The target is the MurNAc-LAA domain-containing protein from Herbinix luporum.

Target sequence: MPTSTIILDAGHGGNSLGGAYGFRYEKDDNLRLALEVGKYLTEYGYRVEYTRTTDIFLSQIDRVNFANSLRASLLLSFYRMGEELCINEQEVSFEVDSMDSISESIAINIALELRPLGFINYRIVVRTELPILRDSHMPAMTISVGNLKSTYDNYLFDTWFNEIAAGIARGIYSIIPVYS

Starting design, a 63-residue minibinder: RDRRRGRGRDERGREVVADNLDDARDVAQTIDDIERILRKNPGNPYLLRLYERLVRLYEELTA

Backbone model:
């Protein structure tokens, strides 16, 4: 049976900074978390592919084209909440193309893994207009771990960085078989 | 119940689920969501394990 491929997509990059909190830029948190998650997934035996591994700009179309050039079991795109949007600190948020799906199940699995680390709230939003969700040819979802503009959420993110990455990887591992 | 949690649509009309995993009522709703997915995917061993983890969490929160 072929090894399952997971595509990790660090949002923003290069001149696209994402959100900011002082000199902390979302693009850098996205990249370092994506890389750390990929390390744990590789240890599980997945094939891991990245849209970027350095600080470069990629359009949404670039990310979709890269993903669709591969036969992957999951595309996971990394972001952070960067504005005061919703109310709850300590939240992990996901965007999916539909409810009642494998993406929703993976989101809930990951949320359970992150709960002991202080991310007691989870949120799943259907967003059919995002090109990576709309146009990708495999299950695709975004993940945002906490709000970059929240001092407390950044404390949790930084304190538990490795455990957060390991928990995301476990959440995927619990649902997507390594060999499919 | 906290109005910021639950099932519905946000101000842009997007479908939303939002639960607090320290709240037993919210965990019960999360369990209901997984049961719906299981009915569409009966016997899926990965979903059954997720279901069991959620039930265990619910039991911890109500003990």
């Amino acid at each position: 049976m072929p090894t399952s491929t997971i595509i990790l997509d660090a949002g923003h990059g290069g001149n696209s900074l994402g959100g900011a909190y002082g000199f902390r830029y979302e693009k850098d948190d996205n990249l370092r978390l994506a890389l750390e998650v990929g390390k744990y997934l590789t240890e599980y035996g997945y094939r891991v592919e990245y849209t970027r591994t350095t600080d470069i700009f990629l359009s949404q179309i670039d990310r979709v084209n890269f993903a669709n050039s591969l036969r992957a079991s999951l595309l996971l795109s990394f972001y952070r909440m960067g504005e005061e949007l919703c109310i709850n600190e300590q939240e992990v948020s996901f965007e999916v193309d539909s409810m009642d799906s494998i993406s929703e199940s993976i989101a809930i699995n990951i949320a359970l893994e992150l709960r002991p680390l202080g991310f007691i709230n989870y949120r799943i939003v259907v967003r059919t207009e995002l090109p990576i969700l709309r146009d990708s040819h495999m299950p695709a979802m975004t993940i945002s771990v906490g709000n970059l503009k929240s001092t407390y959420d950044n404390y949790l993110f930084d304190t538990w960085f490795n455990e957060i990455a390991a928990g995301i990887a476990r959440g995927i591992y619990s649902i997507i078989p390594v060999y499919s | 119940r906290d109005r910021r949690r639950g099932r519905g649509r946000d101000e842009r009309g997007r479908e939303v689920v939002a639960d607090n995993l320290d709240d037993a009522r919210d965990v019960a709703q999360t369990i209901d969501d997984i049961e719906r997915i299981l009915r569409k995917n009966p016997g899926n061993p990965y979903l059954l394990r997720l279901y069991e983890r959620l039930v265990r969490l619910y039991e911890e929160l109500t003990a």

The site on the target combines a strand, from Asn121 to Val126, with a neighboring helix face that displays Glu104, Ile108, Leu112, Glu113 and Arg115. Met99 and Asp100 lie in a nearby loop. The binder pairs its second strand with the target's strand and lays its two helices against the helix face.

All structures and outcomes here are computed, so the effects are plausible predictions that no measurement has verified. Each round makes substitutions in the template, meaning the best design so far, and compares the result with it.

## Round 1: A18D

A18D, in the binder's second strand, is predicted to be harmless. Ala18 rests against the target's Arg123, whereas aspartate gives up that contact and sits near the like charge of the target's Glu91. The binder's Arg7 gains a salt bridge to the target's Asp100 as Lys40 loses one, so gains and losses may roughly cancel. The starting design remains the template.

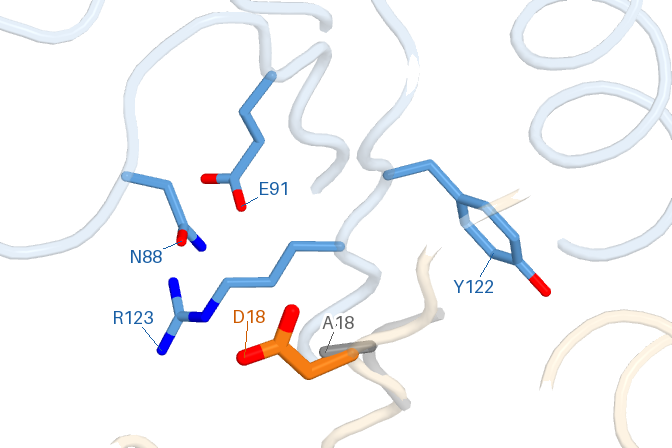
A18D beside the target's Asn88, Glu91, Tyr122 and Arg123, with the old side chain in gray, the new one in orange and target residues in blue. Each close-up shows one of several predicted models, with close polar atoms joined by dashes; some don't hold up in repeat predictions, and the text doesn't count them.

## Round 2: L57F

L57F, in the binder's second helix, is expected to hurt badly. Leu57 touches the target's Arg115, and phenylalanine reaches Leu112 as well. However, the binder's Thr30, Arg36 and Tyr46 lose contacts with the target's Tyr122, Asp100 and Ser174, respectively. The rigid ring may disturb how both helices sit, at a cost that outweighs its extra contact. Leucine stays.

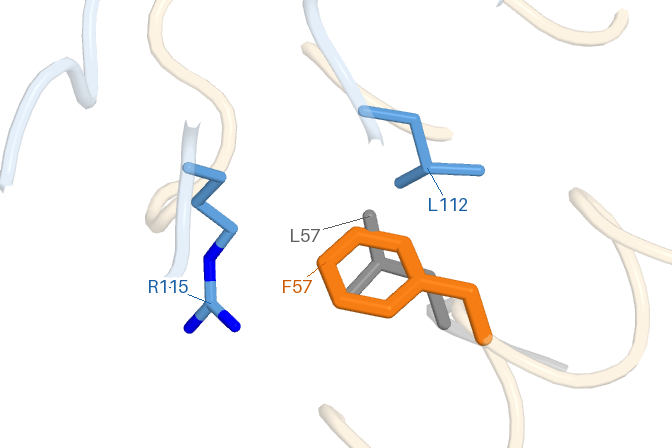
L57F with the target's Leu112 and Arg115.

## Round 3: R4A

The loop substitution R4A is expected to reduce affinity. The binder's Arg4 donates a hydrogen bond to the target's Asn88, while alanine only grazes Arg123. The neighboring binder residue Arg3 moves against Asn88, and Lys40 loses its salt bridge to the target's Asp100. These small shifts do not establish a cause, and the template is unchanged.

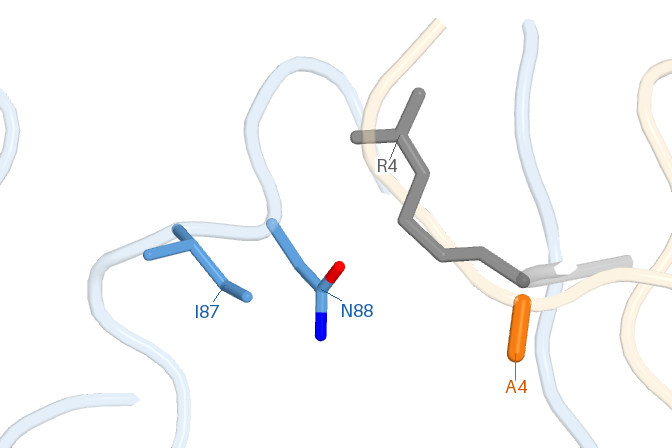
R4A with the target's Ile87 and Asn88.

## Round 4: L21H, L50P and R53L

Together, L21H, L50P and R53L are predicted to be very harmful. The variant cannot be placed reliably on the target, so only the old contacts can guide us.

In the template, the binder's loop residue Leu21 nestles among the target's Ala111, Leu112, Arg115 and Tyr122. In the second helix, Leu50 covers the target's Ser105, Ile108 and Asn109, and Arg53 forms a salt bridge with Glu113. Histidine brings polarity to a largely nonpolar pocket, proline tends to break helices, and leucine cannot pair with an acid. Any of these could contribute, and none is carried forward.

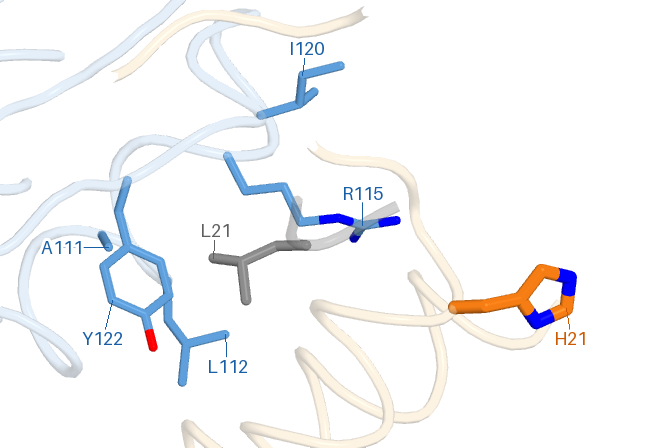
L21H, with the variant overlaid on the earlier pose, among the target's Ala111, Leu112, Arg115, Ile120 and Tyr122.

## Round 5: R4E, Q29H and R53K

The combination of R4E, Q29H and R53K is expected to enhance affinity. Lys53 preserves arginine's contact with the target's Leu112 and its salt bridge to Glu113, and adds a hydrogen bond to Asn109. Glu4 gives up the bond to the target's Asn88, and position 29, in the first helix, makes no lasting contact with either side chain.

Elsewhere, the binder's Arg7 now meets the target's Met99, Asp100 and Glu104, while Lys40 loses its salt bridge. Better charge pairing may explain the gain, but no single substitution can be credited. All three enter the template.

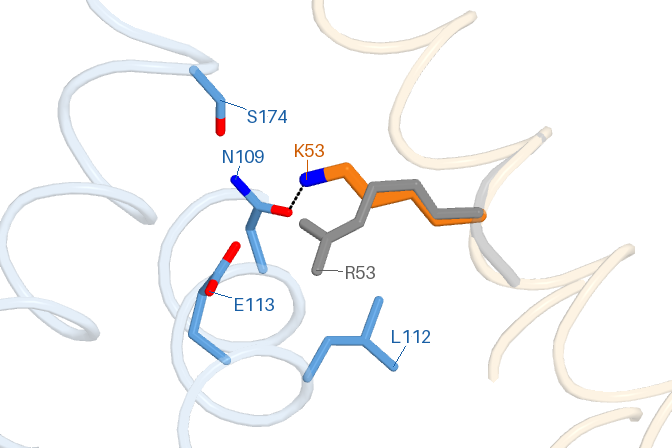
R53K with the target's Asn109, Leu112, Glu113 and Ser174.

## Round 6: D33S

D33S, in the binder's first helix, is predicted to be neutral. Asp33 lies close to the target's Glu104, and serine removes that pairing of like charges while only brushing Glu104 and Ile108. The repulsion is perhaps weak, or serine offers too little in its place. The template keeps aspartate.

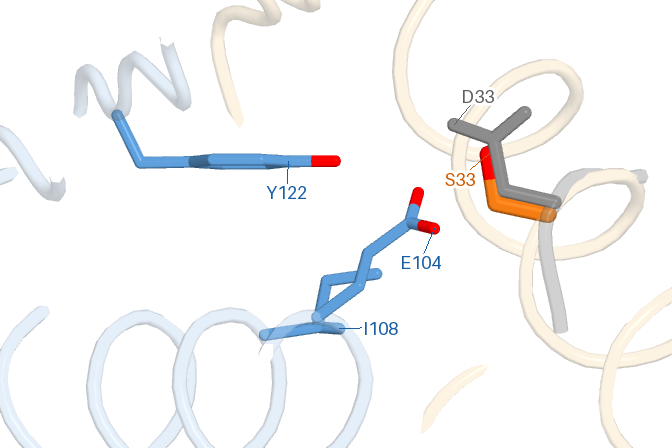
D33S with the target's Glu104, Ile108 and Tyr122.

## Round 7: L21F, I37V and K40Y

L21F, I37V and K40Y, made together, are expected to reduce affinity sharply. Phe21 occupies the same pocket as leucine but loses the backbone hydrogen bond to the target's Arg115. In the first helix, the shorter Val37 still touches the target's Asp100 but no longer reaches Glu104 or Ser105. Tyr40 hardly meets Asp100, which lysine lay against.

A crowded pocket and a looser helix contact are both reasonable inferences, though this variant cannot separate them. It is set aside.

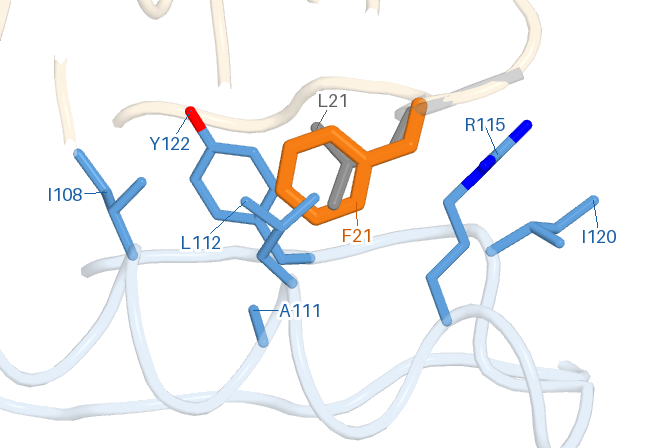
L21F among the target's Ile108, Ala111, Leu112, Arg115, Ile120 and Tyr122.

## Round 8: E15R, V17L and T30A

A large loss of affinity is expected from E15R, V17L and T30A. In the template, Glu15 and Val17 form backbone hydrogen bonds with the target's Val126 and Ile124, and both touch Met99. Thr30, in the first helix, lies against the target's Ile108 and hydrogen-bonds to Tyr122.

None of the replacements holds a stable contact, and the binder's Arg7 loses its partners too. Side chains evidently can matter even where the bonds are made by backbone, although the responsible substitution is unknown. The template stands.

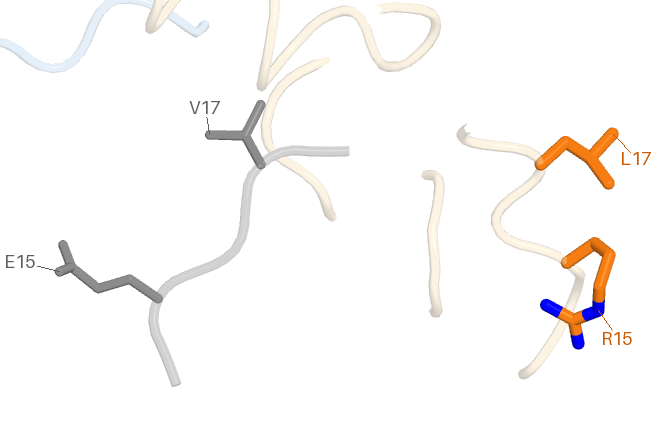
V17L and E15R, with the old binder overlaid on the new pose and no target residue near enough to draw.

## Round 9: R12D

R12D, in the loop before the binder's second strand, is predicted to be strongly harmful. Neither side chain has a lasting contact with the target, so direct contacts do not explain the result. The binder's Arg7 does lose the target's Met99, Asp100 and Glu104, while Lys40 regains its bridge to Asp100. Reversing the charge might alter how the loop positions the strands. Arg12 is retained.

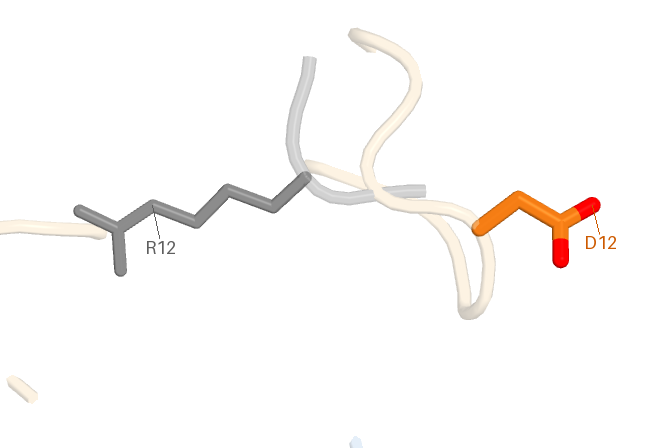
R12D, with the old binder overlaid on the new pose and no target residue within drawing range.

## Round 10: R25E

R25E, in the binder's first helix, is expected to help. Position 25 has no persistent target contact before or after. The gains appear on the second strand, where Arg14 forms a salt bridge with the target's Glu129 and Ala18 settles against Arg123. Glutamate early in a helix often stabilizes it, so an indirect effect through the fold is possible. This variant becomes the template.

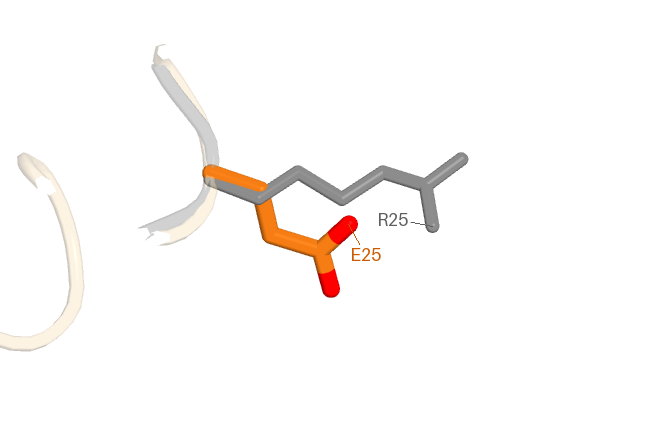
R25E, with no target residue close enough to show.

## Round 11: R36D

R36D is predicted to be harmful. From the first helix, Arg36 forms a salt bridge with the target's Asp100, while aspartate makes no stable contact. The binder's Arg7 also loses Asp100, and Arg14 loses the target's Glu129. An acid is probably a poor match for this acidic part of the target, and arginine stays.

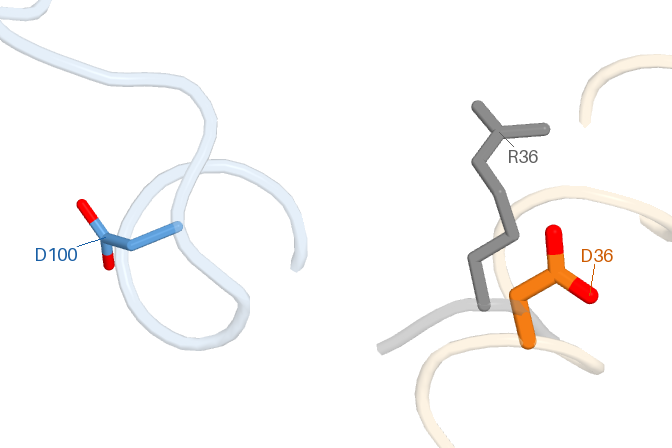
R36D with the target's Asp100.

## Round 12: E15I

The strand substitution E15I is expected to hurt. Glu15 lies against the target's Met99 and Val126, whereas isoleucine only skims Arg123, Ile124 and Val125. The binder shifts, with Arg14 taking over the backbone bond to the target's Val126 and Val16 pairing with Ile124. Arg7 loses its salt bridges.

The strand thus appears to slip by one residue. Isoleucine generally suits strands, but here it may favor a poorer alignment. Glu15 remains.

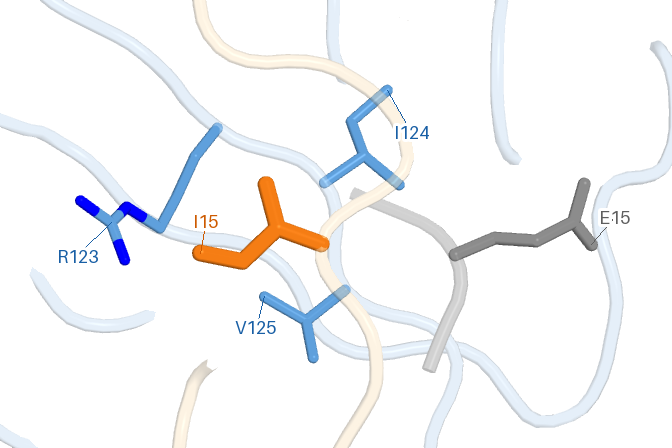
E15I, with the old binder overlaid on the new pose, beside the target's Arg123, Ile124 and Val125.

## Round 13: E4R

Restoring arginine with E4R is predicted to be harmless. Neither residue holds a steady target contact in this template, and the earlier bond to the target's Asn88 does not return. This suggests that R4E contributed little in round 5, and it leaves the cost of alanine in round 3 unexplained. Glu4 is kept.

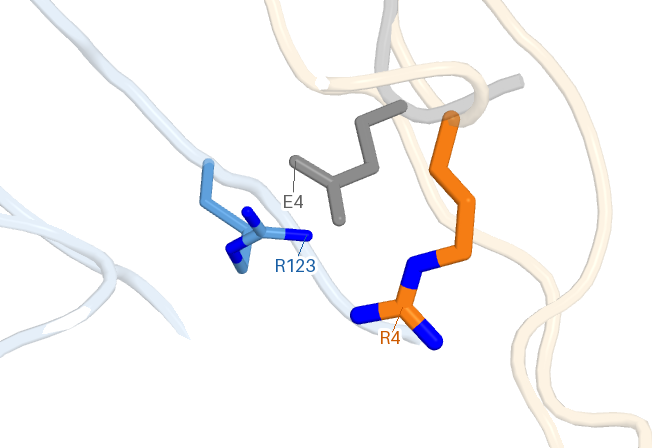
E4R with the target's Arg123.

## Round 14: K40L

K40L, in the binder's first helix, is expected to reduce affinity. Lys40 lies against the target's Asp100, and leucine loses that contact. The binder's Arg7 also lets go of Met99 and Asp100, and Ile34 leaves the target's Ser105. A flexible, positive side chain probably suits this acidic loop even without a salt bridge. The template keeps lysine.

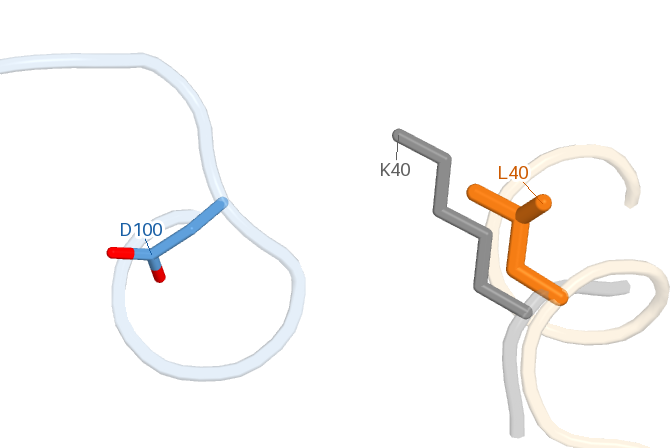
K40L with the target's Asp100.

## Round 15: R14L, A18V and L54H

As a set, R14L, A18V and L54H are predicted to be harmful. Leu14 still touches the target's Val125 and Arg127 and avoids the charge repulsion with the latter, but it forfeits the salt bridge to Glu129. Val18 keeps the contact with the target's Arg123. His54, in the second helix, still meets Leu112 but brings a polar ring to a nonpolar neighbor.

The binder's Val16 and Ile34 also lose contacts. The cost cannot be assigned to one substitution, and all are discarded.

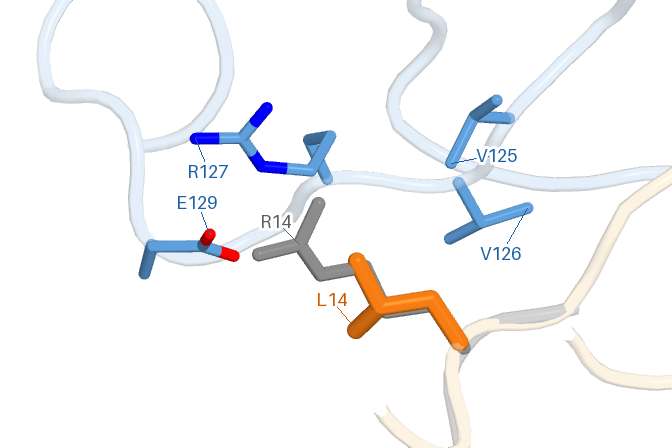
R14L with the target's Val125, Val126, Arg127 and Glu129.

## Round 16: Y46H

Y46H, in the binder's second helix, is expected to leave affinity about the same. Both rings lie against the target's Ser174 and Ile175, and histidine adds a hydrogen bond to the Ser174 backbone. That bond may simply offset the smaller ring, or replace one with water. Tyr46 stays in the template.

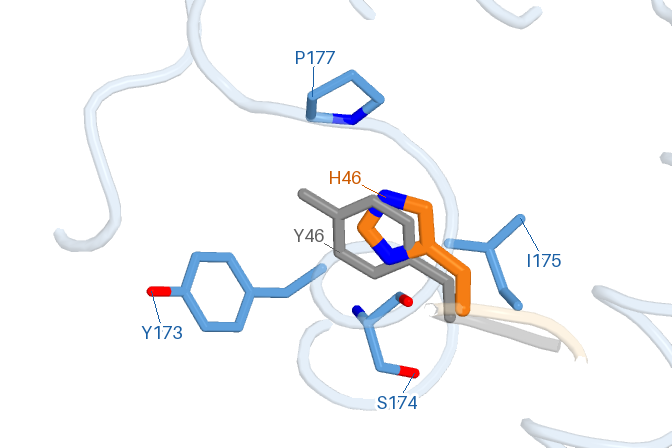
Y46H with the target's Tyr173, Ser174, Ile175 and Pro177.

## Round 17: D19Y

D19Y, in the binder's second strand, is predicted to be helpful. Tyrosine keeps the backbone pairing and the contact with the target's Tyr122, while giving up aspartate's additional hydrogen bond. The binder's Val17 trades its side-chain contact with Tyr122 for one with Ile124, and Arg7 leaves the target's Met99.

Tyrosine favors strands more than aspartate does and offers an aromatic neighbor a broader surface, which may outweigh the lost bond. The substitution is carried forward.

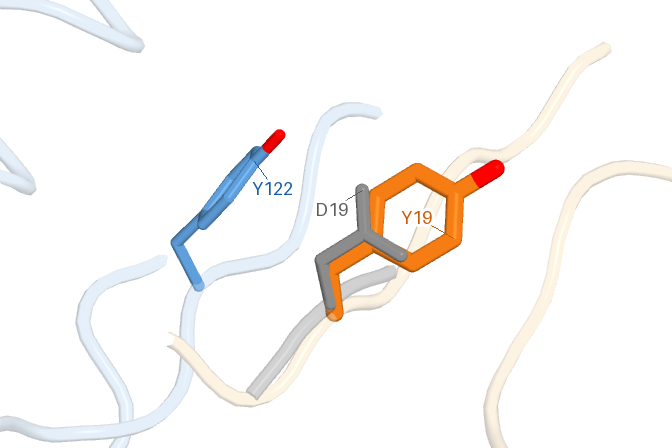
D19Y with the target's Tyr122.

## The final design

The best design is the round 17 variant, which carries R4E, D19Y, R25E, Q29H and R53K. It is expected to bind far better than the starting design, and its interface is modelled with confidence.

Final sequence: RDRERGRGRDERGREVVAYNLDDAEDVAHTIDDIERILRKNPGNPYLLRLYEKLVRLYEELTA

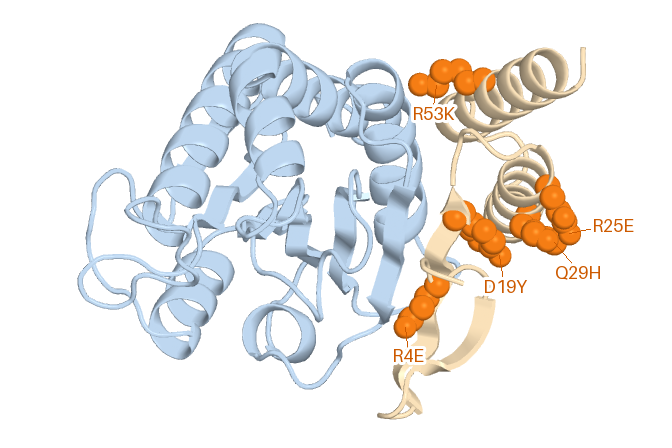
The final complex, with the target in pale blue, the binder in pale orange and side chains that differ from the start as orange spheres.

## What this target wants

The predictions favor a binder strand held in register with the target's Val126, Ile124 and Tyr122, through positions 15, 17 and 19. Glutamate is preferred to isoleucine at 15 and tyrosine to aspartate at 19, with valine retained at 17.

The target's Ile108, Leu112 and Tyr122 are covered by the binder's Leu21, Thr30, Ile34, Leu50 and Leu54, with Leu57 alongside against Arg115. Moderately sized, mostly aliphatic side chains are the safest choice here, although most of these positions were changed only in combinations. Position 46 accepts either tyrosine or histidine.

Around this core, the favored designs match charges. The binder's Arg36 and Lys40 face the target's Asp100, while Arg7 pairs with Glu104, Arg14 with Glu129, Lys53 with Glu113 and Asp22 with Arg115. Away from direct contact, the predictions prefer arginine at 12 and glutamate at 25.

They argue against phenylalanine at 57, alanine at 4, aspartate at 12 or 36, leucine at 40, and substitutions that shift the strand pairing.